# A minibinder against a PTS EIIB type-1 domain

Target, a PTS EIIB type-1 domain-containing protein from Gammaproteobacteria: MVSLKSFLHHVTRPQPATTQTLTEEEREQIARLVADFGGQENIESVDACMTRLRVKVKELTRVDTEALQSEGALGVIILGQEVHAIFGKQSDALRKLLDERFRNA

Starting minibinder, 83 residues: SDEEEIKEELIDPILVLDILLIKINKKAKKKELSKDIVEKVEKYLIKLEEEFDKVLEKPDADNIEEIIEEFYDLIDIFAKLLS

This is the structural model for those sequences.
């Protein structure tokens, strides 16, 4: 039986910051998400709560809500200029990948 | 940690609220609910999530119990709008 300490060490060990790279699949996933929100120029900010990826956009009409659901969102809620895609527990991870993409671009 | 434990307790109720809100918005699109009512319940959810963030910053047993109860009360409100 794997101890809790050994399990947490295995799954929570961070990679060194200087070697952090995105996989090909992660790059493709993020590119699709950006396109689904109407492109990088349409995205004003990215945030997450416990269950939703929250993206403020300039033009709601450029957001493809059906594509977001194809990406794994259980649904999409529009709150003003914010698009809330329900990715559940994956929401904060997707937010981090989007933040890294935009900061490195 | 206490923060992660509280989050694990509320993840499922909040997902229920998300799904019910999708259904509420569909009902409003069919004009079976007023947009004013939908806007109010959406604002209530956002306000409750902001209060939850404050509870996580300074956890207190009474506030934790109260916020959990408020999320479940909101589920009842959303369910009644759909009935």
């Amino acid at each position: 039986m794997v101890s809790l300490k050994s399990f947490l060490h295995h799954v929570t060990r961070p990679q060194p910051a200087t070697t952090q790279t995105l996989t090909e699949e992660e790059r493709e996933q993020i590119a699709r998400l950006v396109a689904d929100f109407g492109g990088q120029e349409n995205i004003e900010s990215v945030d997450a709560c416990m269950t939703r990826l929250r993206v403020k956009v300039k033009e709601l009409t450029r957001v493809d809500t059906e594509a977001l659901q194809s990406e794994g969102a259980l649904g999409v809620i529009i709150l003003g200029q914010e698009v809330h895609a329900i990715f559940g527990k994956q929401s904060d991870a997707l937010r981090k990948l989007l933040d890294e993409r935009f900061r490195n671009a | 940690s206490d923060e992660e434990e509280i989050k694990e307790e509320l993840i499922d109720p909040i997902l229920v609220l998300d799904i019910l809100l999708i259904k509420i918005n569909k009902k409003a699109k069919k004009k079976e609910l007023s947009k004013d009512i939908v806007e109010k319940v959406e604002k209530y959810l956002i306000k409750l999530e902001e209060e939850f963030d404050k509870v996580l910053e300074k956890p207190d047993a009474d506030n934790i119990e109260e916020i959990i109860e408020e999320f479940y009360d909101l589920i009842d409100i959303f369910a009644k709008l759909l009935s």

The site combined the target's strand residues Arg52, Leu74 to Leu79 and Ile86 with its loop residues Met50, Thr51, Gly88 and Lys89. Binder helix 1 lay across this largely nonpolar surface, with helix 2 alongside. All structures and binding effects described here were computed, and none was measured.

Each candidate was made from the parent sequence, meaning the best design up to that point, and compared with it. Residues below belong to the binder unless assigned to the target.

## The target's loops and strand backbone

The first candidate carried p.Ile11Tyr + p.Ile46Asp. Ile11, in helix 1, had rested against target Met50, Thr51 and Lys89, and Ile46, in helix 2, against target Leu79. For this variant, the predicted strength of binding grew, and it became the parent sequence. Tyr11 kept the old contacts, reached target Gly88 and hydrogen-bonded to the backbone of target Lys89. Asp46 made no lasting contact, and Glu49 lost its salt bridge to target Arg52. Tyrosine, with a ring for packing and a hydroxyl for bonding, was the likelier source of the gain, although it was not tested alone.

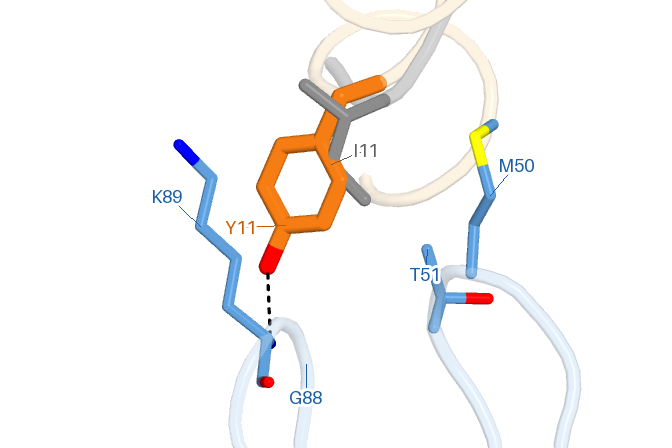
The p.Ile11Tyr mutation, old side chain in gray and new in orange, with target Met50, Thr51, Gly88 and Lys89 in blue. Dashes in these pictures mark polar contacts in a single prediction; some don't hold up in repeat predictions, and the text doesn't count them.

Next came p.Asn25Gln + p.Glu39Leu. Asn25, in helix 1, had only grazed target Ile77, while Glu39, in helix 2, had no stable target partner. By the model's reckoning, this variant was a stronger binder than the parent sequence, and both mutations were kept. Gln25 hydrogen-bonded to the backbone of target Ile78, the Glu49 salt bridge returned, and Leu39 stayed off the interface. Glutamine's extra methylene probably brought the amide within reach of the strand.

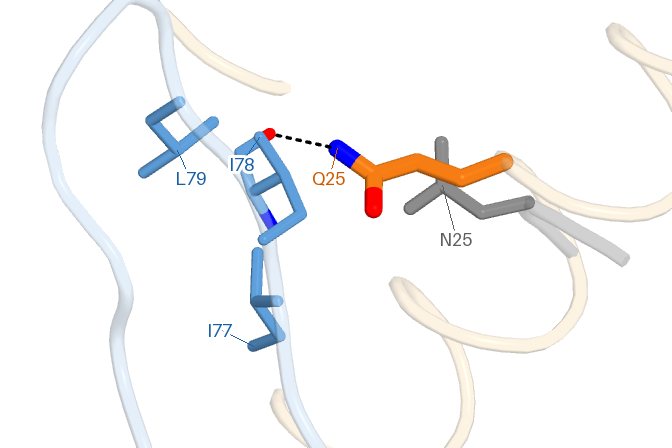
The p.Asn25Gln mutation beside target Ile77, Ile78 and Leu79.

In p.Ile22Gly + p.Gln25Val, both mutations fell in helix 1. Ile22 had covered target Gly75, Val76, Ile77 and Ile86, and Gln25 had bonded to target Ile78. Carrying this pair, the binder was predicted to bind far worse than the parent sequence. No reliable pose emerged. In principle, glycine strips away packing and destabilizes a helix, and valine's side chain cannot hydrogen-bond, so either could have contributed.

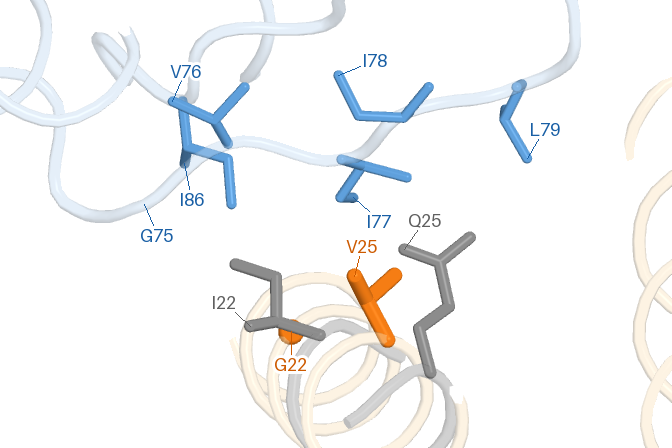
The p.Ile22Gly + p.Gln25Val variant laid onto the parent's pose, with target Gly75 to Leu79 and Ile86.

## The central face of helix 1

The candidate p.Leu15Ile + p.Leu21Phe replaced two leucines: Leu15 had touched target Thr51 and Leu74, and Leu21 target Ile77. Given these mutations, the variant was expected to fall short of the parent sequence in binding the target. Ile15 kept the same partners and Phe21 added target Leu79, while Glu49 lost its salt bridge to target Arg52. The contacts did not clearly explain the decline, since the first candidate had improved despite losing that bridge.

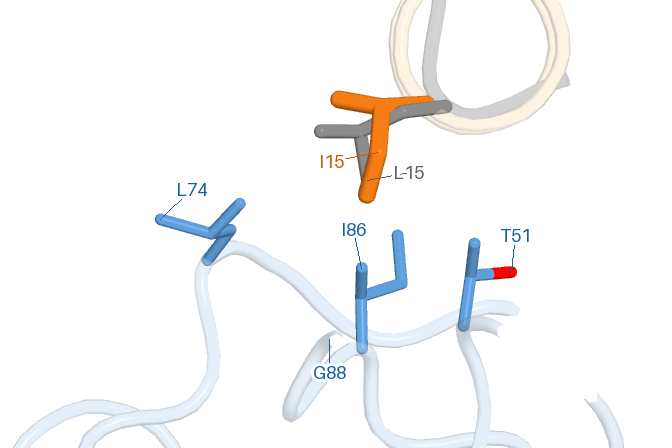
The p.Leu15Ile mutation among target Thr51, Leu74, Ile86 and Gly88.

With p.Lys7Thr + p.Leu21Glu, the changes fell on Lys7, which had leaned on target Met50, and on Leu21, the neighbour of target Ile77. Owing to the pair, the modelled complex weakened sharply. The binder shifted, with Thr7 still on target Met50 and Glu21 touching target Met1 and Ile77 and forming a salt bridge with target Arg52. Glu42 left target Leu79. The new bridge may not have repaid the cost of placing a charge against nonpolar surface.

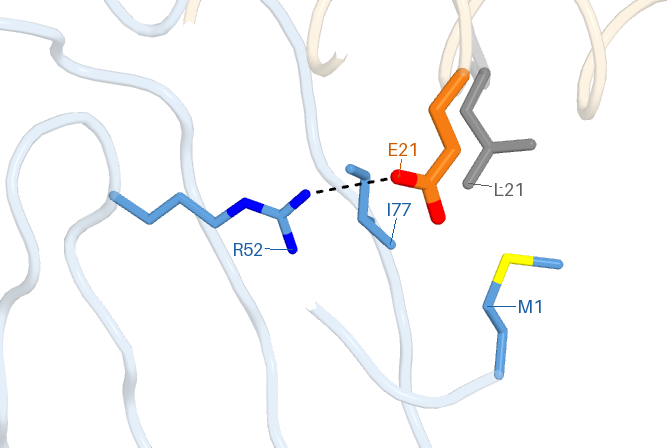
The p.Leu21Glu mutation with target Met1, Arg52 and Ile77, the parent laid onto the new pose.

Another candidate combined p.Tyr11Gln + p.Asp18Leu. Tyr11 had spanned the target's loops. Asp18 had hydrogen-bonded to target Thr51, formed a salt bridge with target Arg52 and touched target Ile77 and Ile86. For this variant, computed binding strength shrank greatly, and the binder could not be placed with confidence. Leucine can make neither of aspartate's polar interactions and glutamine lacks tyrosine's ring, so two anchors were plausibly lost together.

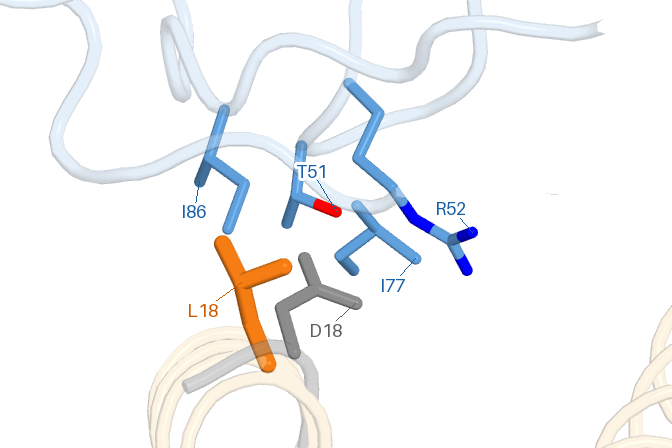
The p.Asp18Leu mutation laid onto the parent's pose, with target Thr51, Arg52, Ile77 and Ile86.

## Helix 2 and the margins of the interface

The mutations p.Ile37Thr + p.Val38Phe altered adjacent helix 2 residues, neither of which had held a contact with the target. The model rated this variant a stronger binder than the parent sequence, which it replaced. Phe38 settled against target Ile77 and Leu79, while Thr37 stayed clear. Elsewhere, Ile19 met target Leu74, Gln25 added a hydrogen bond to the backbone of target Val76, and Glu42 formed a salt bridge with target Arg52, although Ile14, Asp18 and Ile22 gave up some packing. The aromatic ring probably covered a hydrophobic patch that valine was too short to reach.

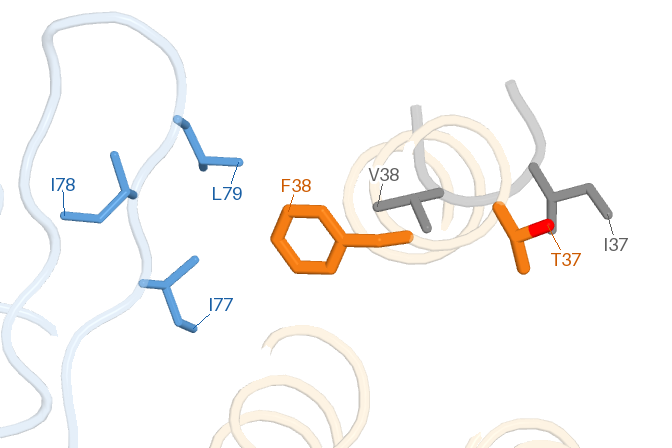
The p.Ile37Thr + p.Val38Phe mutations with target Ile77, Ile78 and Leu79.

In helix 1, p.Ile14Ala + p.Leu20Gln changed Ile14, which had brushed target Met50 and Thr51, and Leu20, which had no regular target contact. Carrying both, the binder was predicted to bind worse than the parent sequence. Contacts at the mutated positions hardly changed, but Leu15 and Ile19 left target Leu74 and Phe38 left target Leu79, while Leu10 and Phe52 met target Met50. Ile14 may have acted as a spacer that helped seat the rest of the interface.

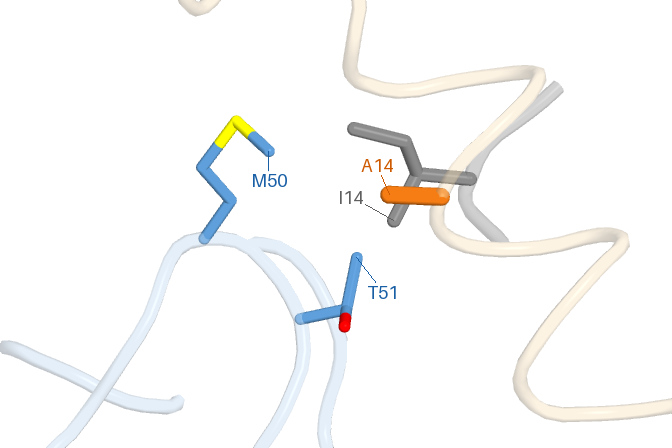
The p.Ile14Ala mutation near target Met50 and Thr51.

The pair p.Asp2Ile + p.Lys54Glu involved positions in helices 1 and 2 that had not engaged the target. Given these changes, the variant was expected to roughly equal the parent sequence in binding, and it was not carried forward. Neither new residue found a target partner, which suggested that charge at these positions mattered little.

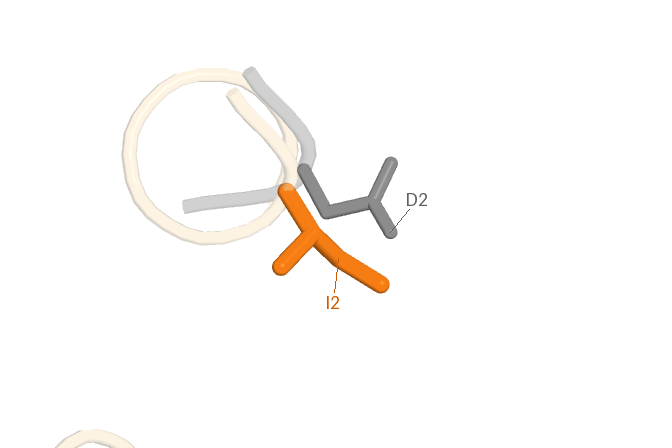
The p.Asp2Ile mutation, with no target residue close enough to draw.

The candidate p.Ile14Ala + p.Asp76Gly shortened Ile14, at the fringe of target Met50 and Thr51, and Asp76, off the interface in helix 3. Owing to these mutations, the predicted complex weakened greatly. Ala14 remained marginal and Gly76 uninvolved. Leu10 and Tyr11 met target Met50, but Ile19, Phe38 and Glu42 lost their respective links to target Leu74, Leu79 and Arg52. Glycine may have loosened helix 3, adding to any effect at position 14.

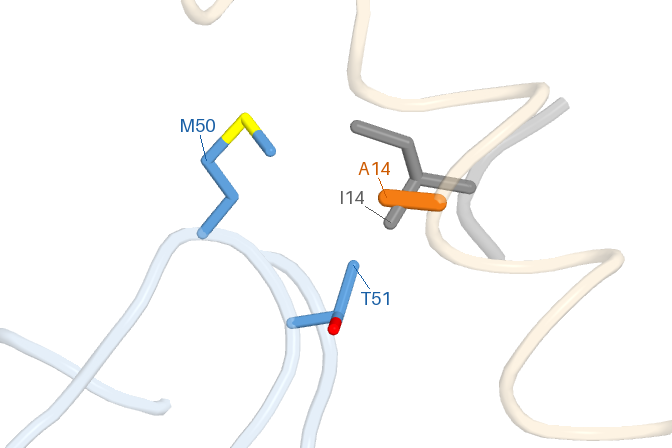
Target Met50 and Thr51 alongside p.Ile14Ala.

Next, p.Glu49Ala + p.Ser83Asn changed a helix 2 residue and the C-terminal residue, neither in steady contact with the target in this parent. For this variant, predicted binding strength fell steeply. The new residues made no contacts either, yet the binder moved, Leu15 and Ile19 left target Leu74, and Gln25 lost its bond to target Val76. The cause was unclear, although Glu49 had paired with target Arg52 in earlier designs and might still have attracted it from a distance.

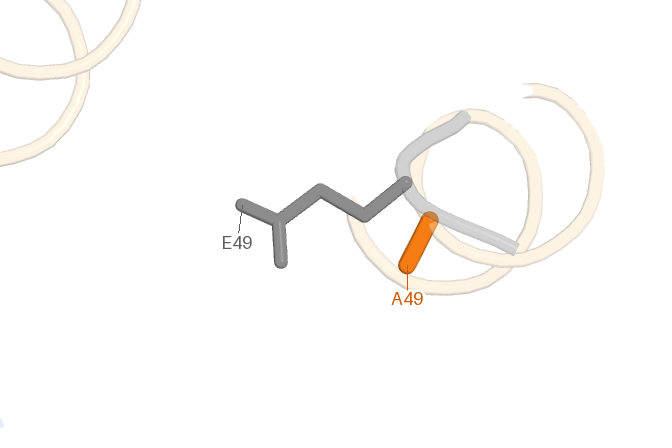
The p.Glu49Ala mutation, the parent laid onto the new pose, with no target residue near enough to show.

## Contacts from the target's strands to its loops

In p.Ile19Met + p.Ile22Val, two helix 1 isoleucines were replaced: Ile19 had lain against target Leu74, and Ile22 against target Gly75 and Ile77. By the model's reckoning, the variant was about as good a binder as the parent sequence, which was retained. Both new residues kept those partners, and Glu8 gained a salt bridge to target Lys89. These positions apparently tolerated modest changes in nonpolar shape.

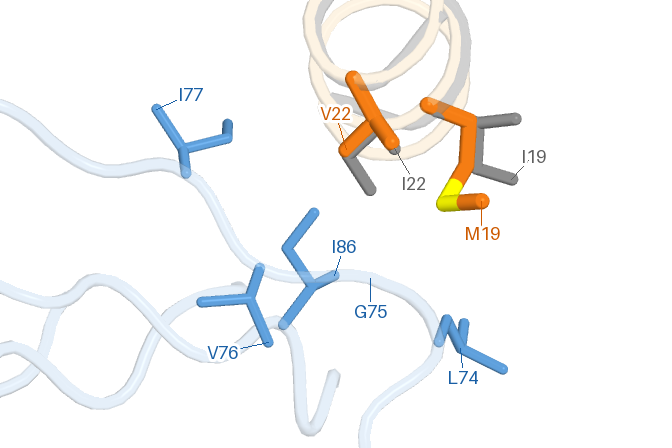
The p.Ile19Met + p.Ile22Val mutations with target Leu74 to Ile77 and Ile86.

The combination p.Ile14Ala + p.Ile68Leu changed Ile14, lightly touching target Met50 and Thr51, and Ile68, a helix 3 residue outside the interface. Carrying it, the binder bound far worse than the parent sequence in the model. Ala14, Leu10 and Tyr11 closed on target Met50, and Leu68 made no contact. As in both earlier candidates with Ala14, Ile19 left target Leu74 and Phe38 left target Leu79. The repetition implicated the alanine, though it was never tested alone.

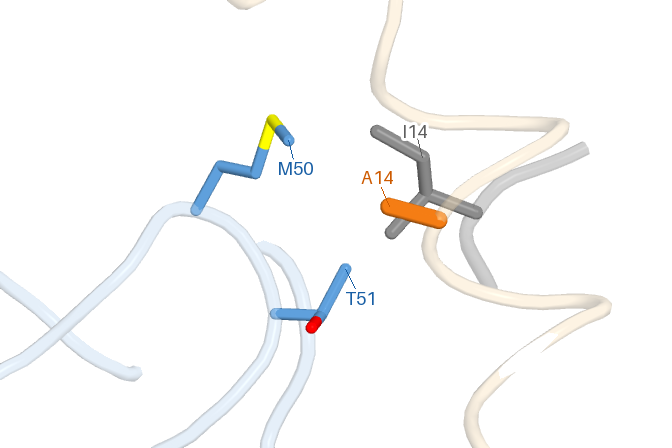
The p.Ile14Ala mutation shown with target Met50 and Thr51.

The mutations p.Gln25Leu + p.Leu45Lys replaced Gln25, hydrogen-bonded to the backbone of target Val76 and Ile78, and Leu45, which had skimmed target Arg52 from helix 2. Given this pair, the variant was expected to fall far short of the parent sequence in binding. Leu25 rested on target Ile77 without those bonds, and Lys45 placed a positive charge near target Arg52. Leu15 and Phe38 also lost packing. Both the missing hydrogen bonds and the repulsion probably contributed.

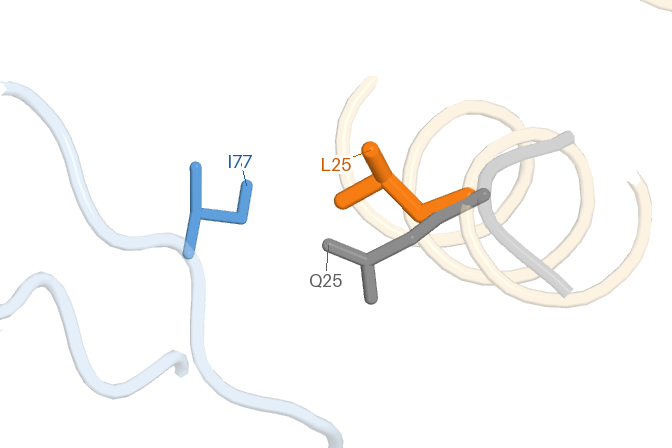
The p.Gln25Leu mutation beside target Ile77, the parent laid onto the new pose.

With p.Leu15Val + p.Phe38Met, the changes fell on Leu15, which had contacted target Thr51 and Leu74, and Phe38, which had covered target Ile77 and Leu79. Owing to the two mutations, the computed complex became much weaker. Val15 scarcely reached its partners, and Met38 held none. The binder shifted, parting Tyr11 from target Gly88 and Gln25 from target Val76. Valine was probably too short, and flexible methionine a poor substitute for a broad ring.

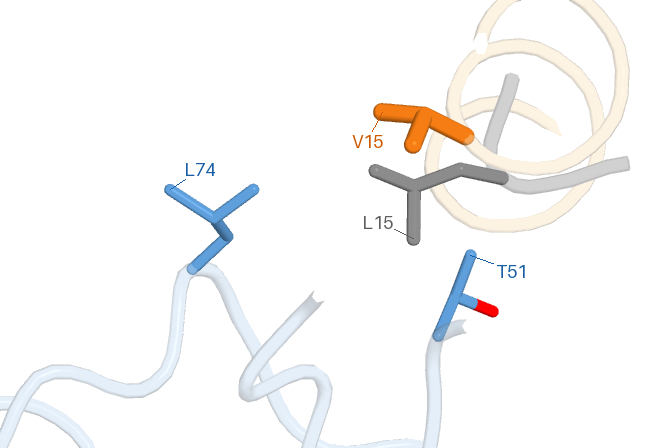
The p.Leu15Val mutation with target Thr51 and Leu74, the parent laid onto the new pose.

The candidate p.Tyr11Trp + p.Asp18Met replaced Tyr11, which had engaged target Thr51, Gly88 and Lys89, and Asp18, which had engaged target Thr51, Arg52 and Ile86. For this variant, modelled binding strength dropped sharply, and no dependable pose was found. Like leucine before it, methionine offered no charge to target Arg52, while tryptophan lacked tyrosine's hydroxyl. These positions changed together both times, so their shares of the loss remained unknown.

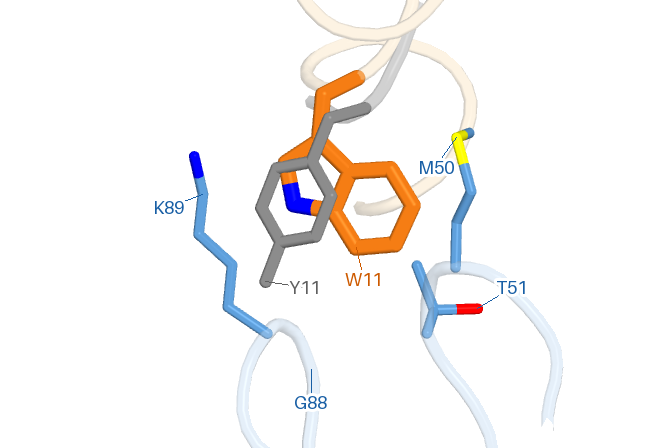
The p.Tyr11Trp mutation laid onto the parent's pose, with target Met50, Thr51, Gly88 and Lys89.

In p.Lys7Trp + p.Ile14Tyr, aromatic residues replaced Lys7, which had lain on target Met50, and Ile14, which had grazed target Met50 and Thr51. The model judged the variant a far weaker binder than the parent sequence. Trp7 hardly met target Met50, whereas Tyr14 pressed against target Cys49, Met50 and Thr51. The pose changed, and Ile19, Phe38 and Glu42 each lost a link to the target's strands. Extra bulk at the loop may have levered the binder out of position.

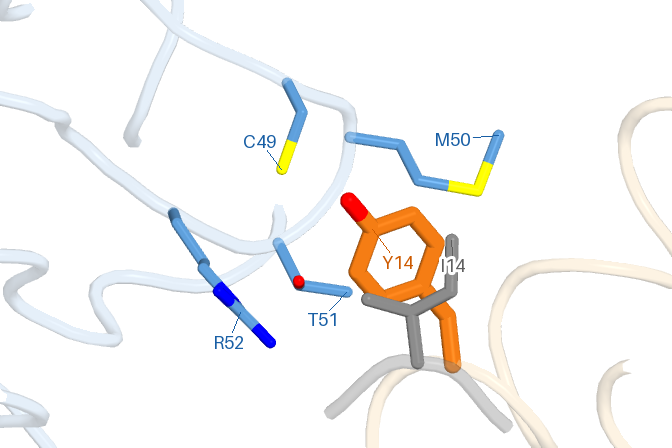
The p.Ile14Tyr mutation with target Cys49 to Arg52, the parent laid onto the new pose.

## The whole interface

The best design carried p.Ile11Tyr + p.Asn25Gln + p.Ile37Thr + p.Val38Phe + p.Glu39Leu + p.Ile46Asp. It was predicted to bind far better than the starting design, with a confidently modelled interface.

Final sequence: SDEEEIKEELYDPILVLDILLIKIQKKAKKKELSKDTFLKVEKYLDKLEEEFDKVLEKPDADNIEEIIEEFYDLIDIFAKLLS

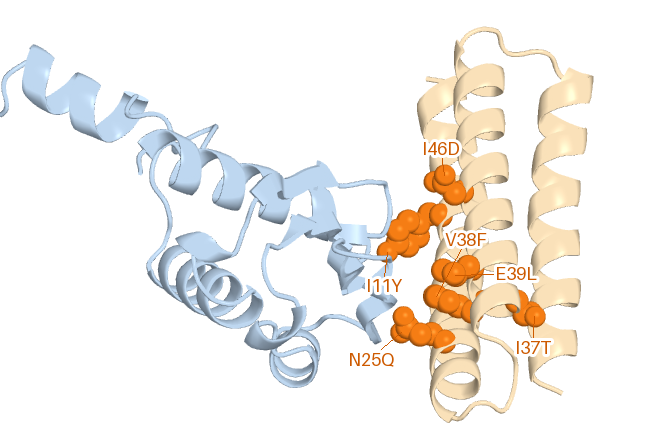
The final complex, target in pale blue and binder in pale orange, with side chains that differ from the start as orange spheres.

The predictions favored a nonpolar helical face with well-placed polar anchors: Tyr11 on the backbone of target Lys89, Asp18 on target Thr51 and Arg52, and Gln25 on the backbone of target Val76 and Ile78. Glu42 offered target Arg52 another acidic partner. Around these, they favored leucine at 15 against target Thr51 and Leu74, medium-sized nonpolar side chains at 19, 21 and 22 along target Leu74, Gly75 and Ile77, and phenylalanine at 38 over target Ile77 and Leu79. Lys7 and Ile14 remained the preferred neighbours of target Met50.

Because mutations came in pairs, preferences at single positions were inferences. With that limit, the predictions argued against removing the polar anchors or Glu49, shrinking or enlarging Ile14, using a beta-branched residue at 15, putting glycine in a helix, charging position 21, or placing a positive charge beside target Arg52.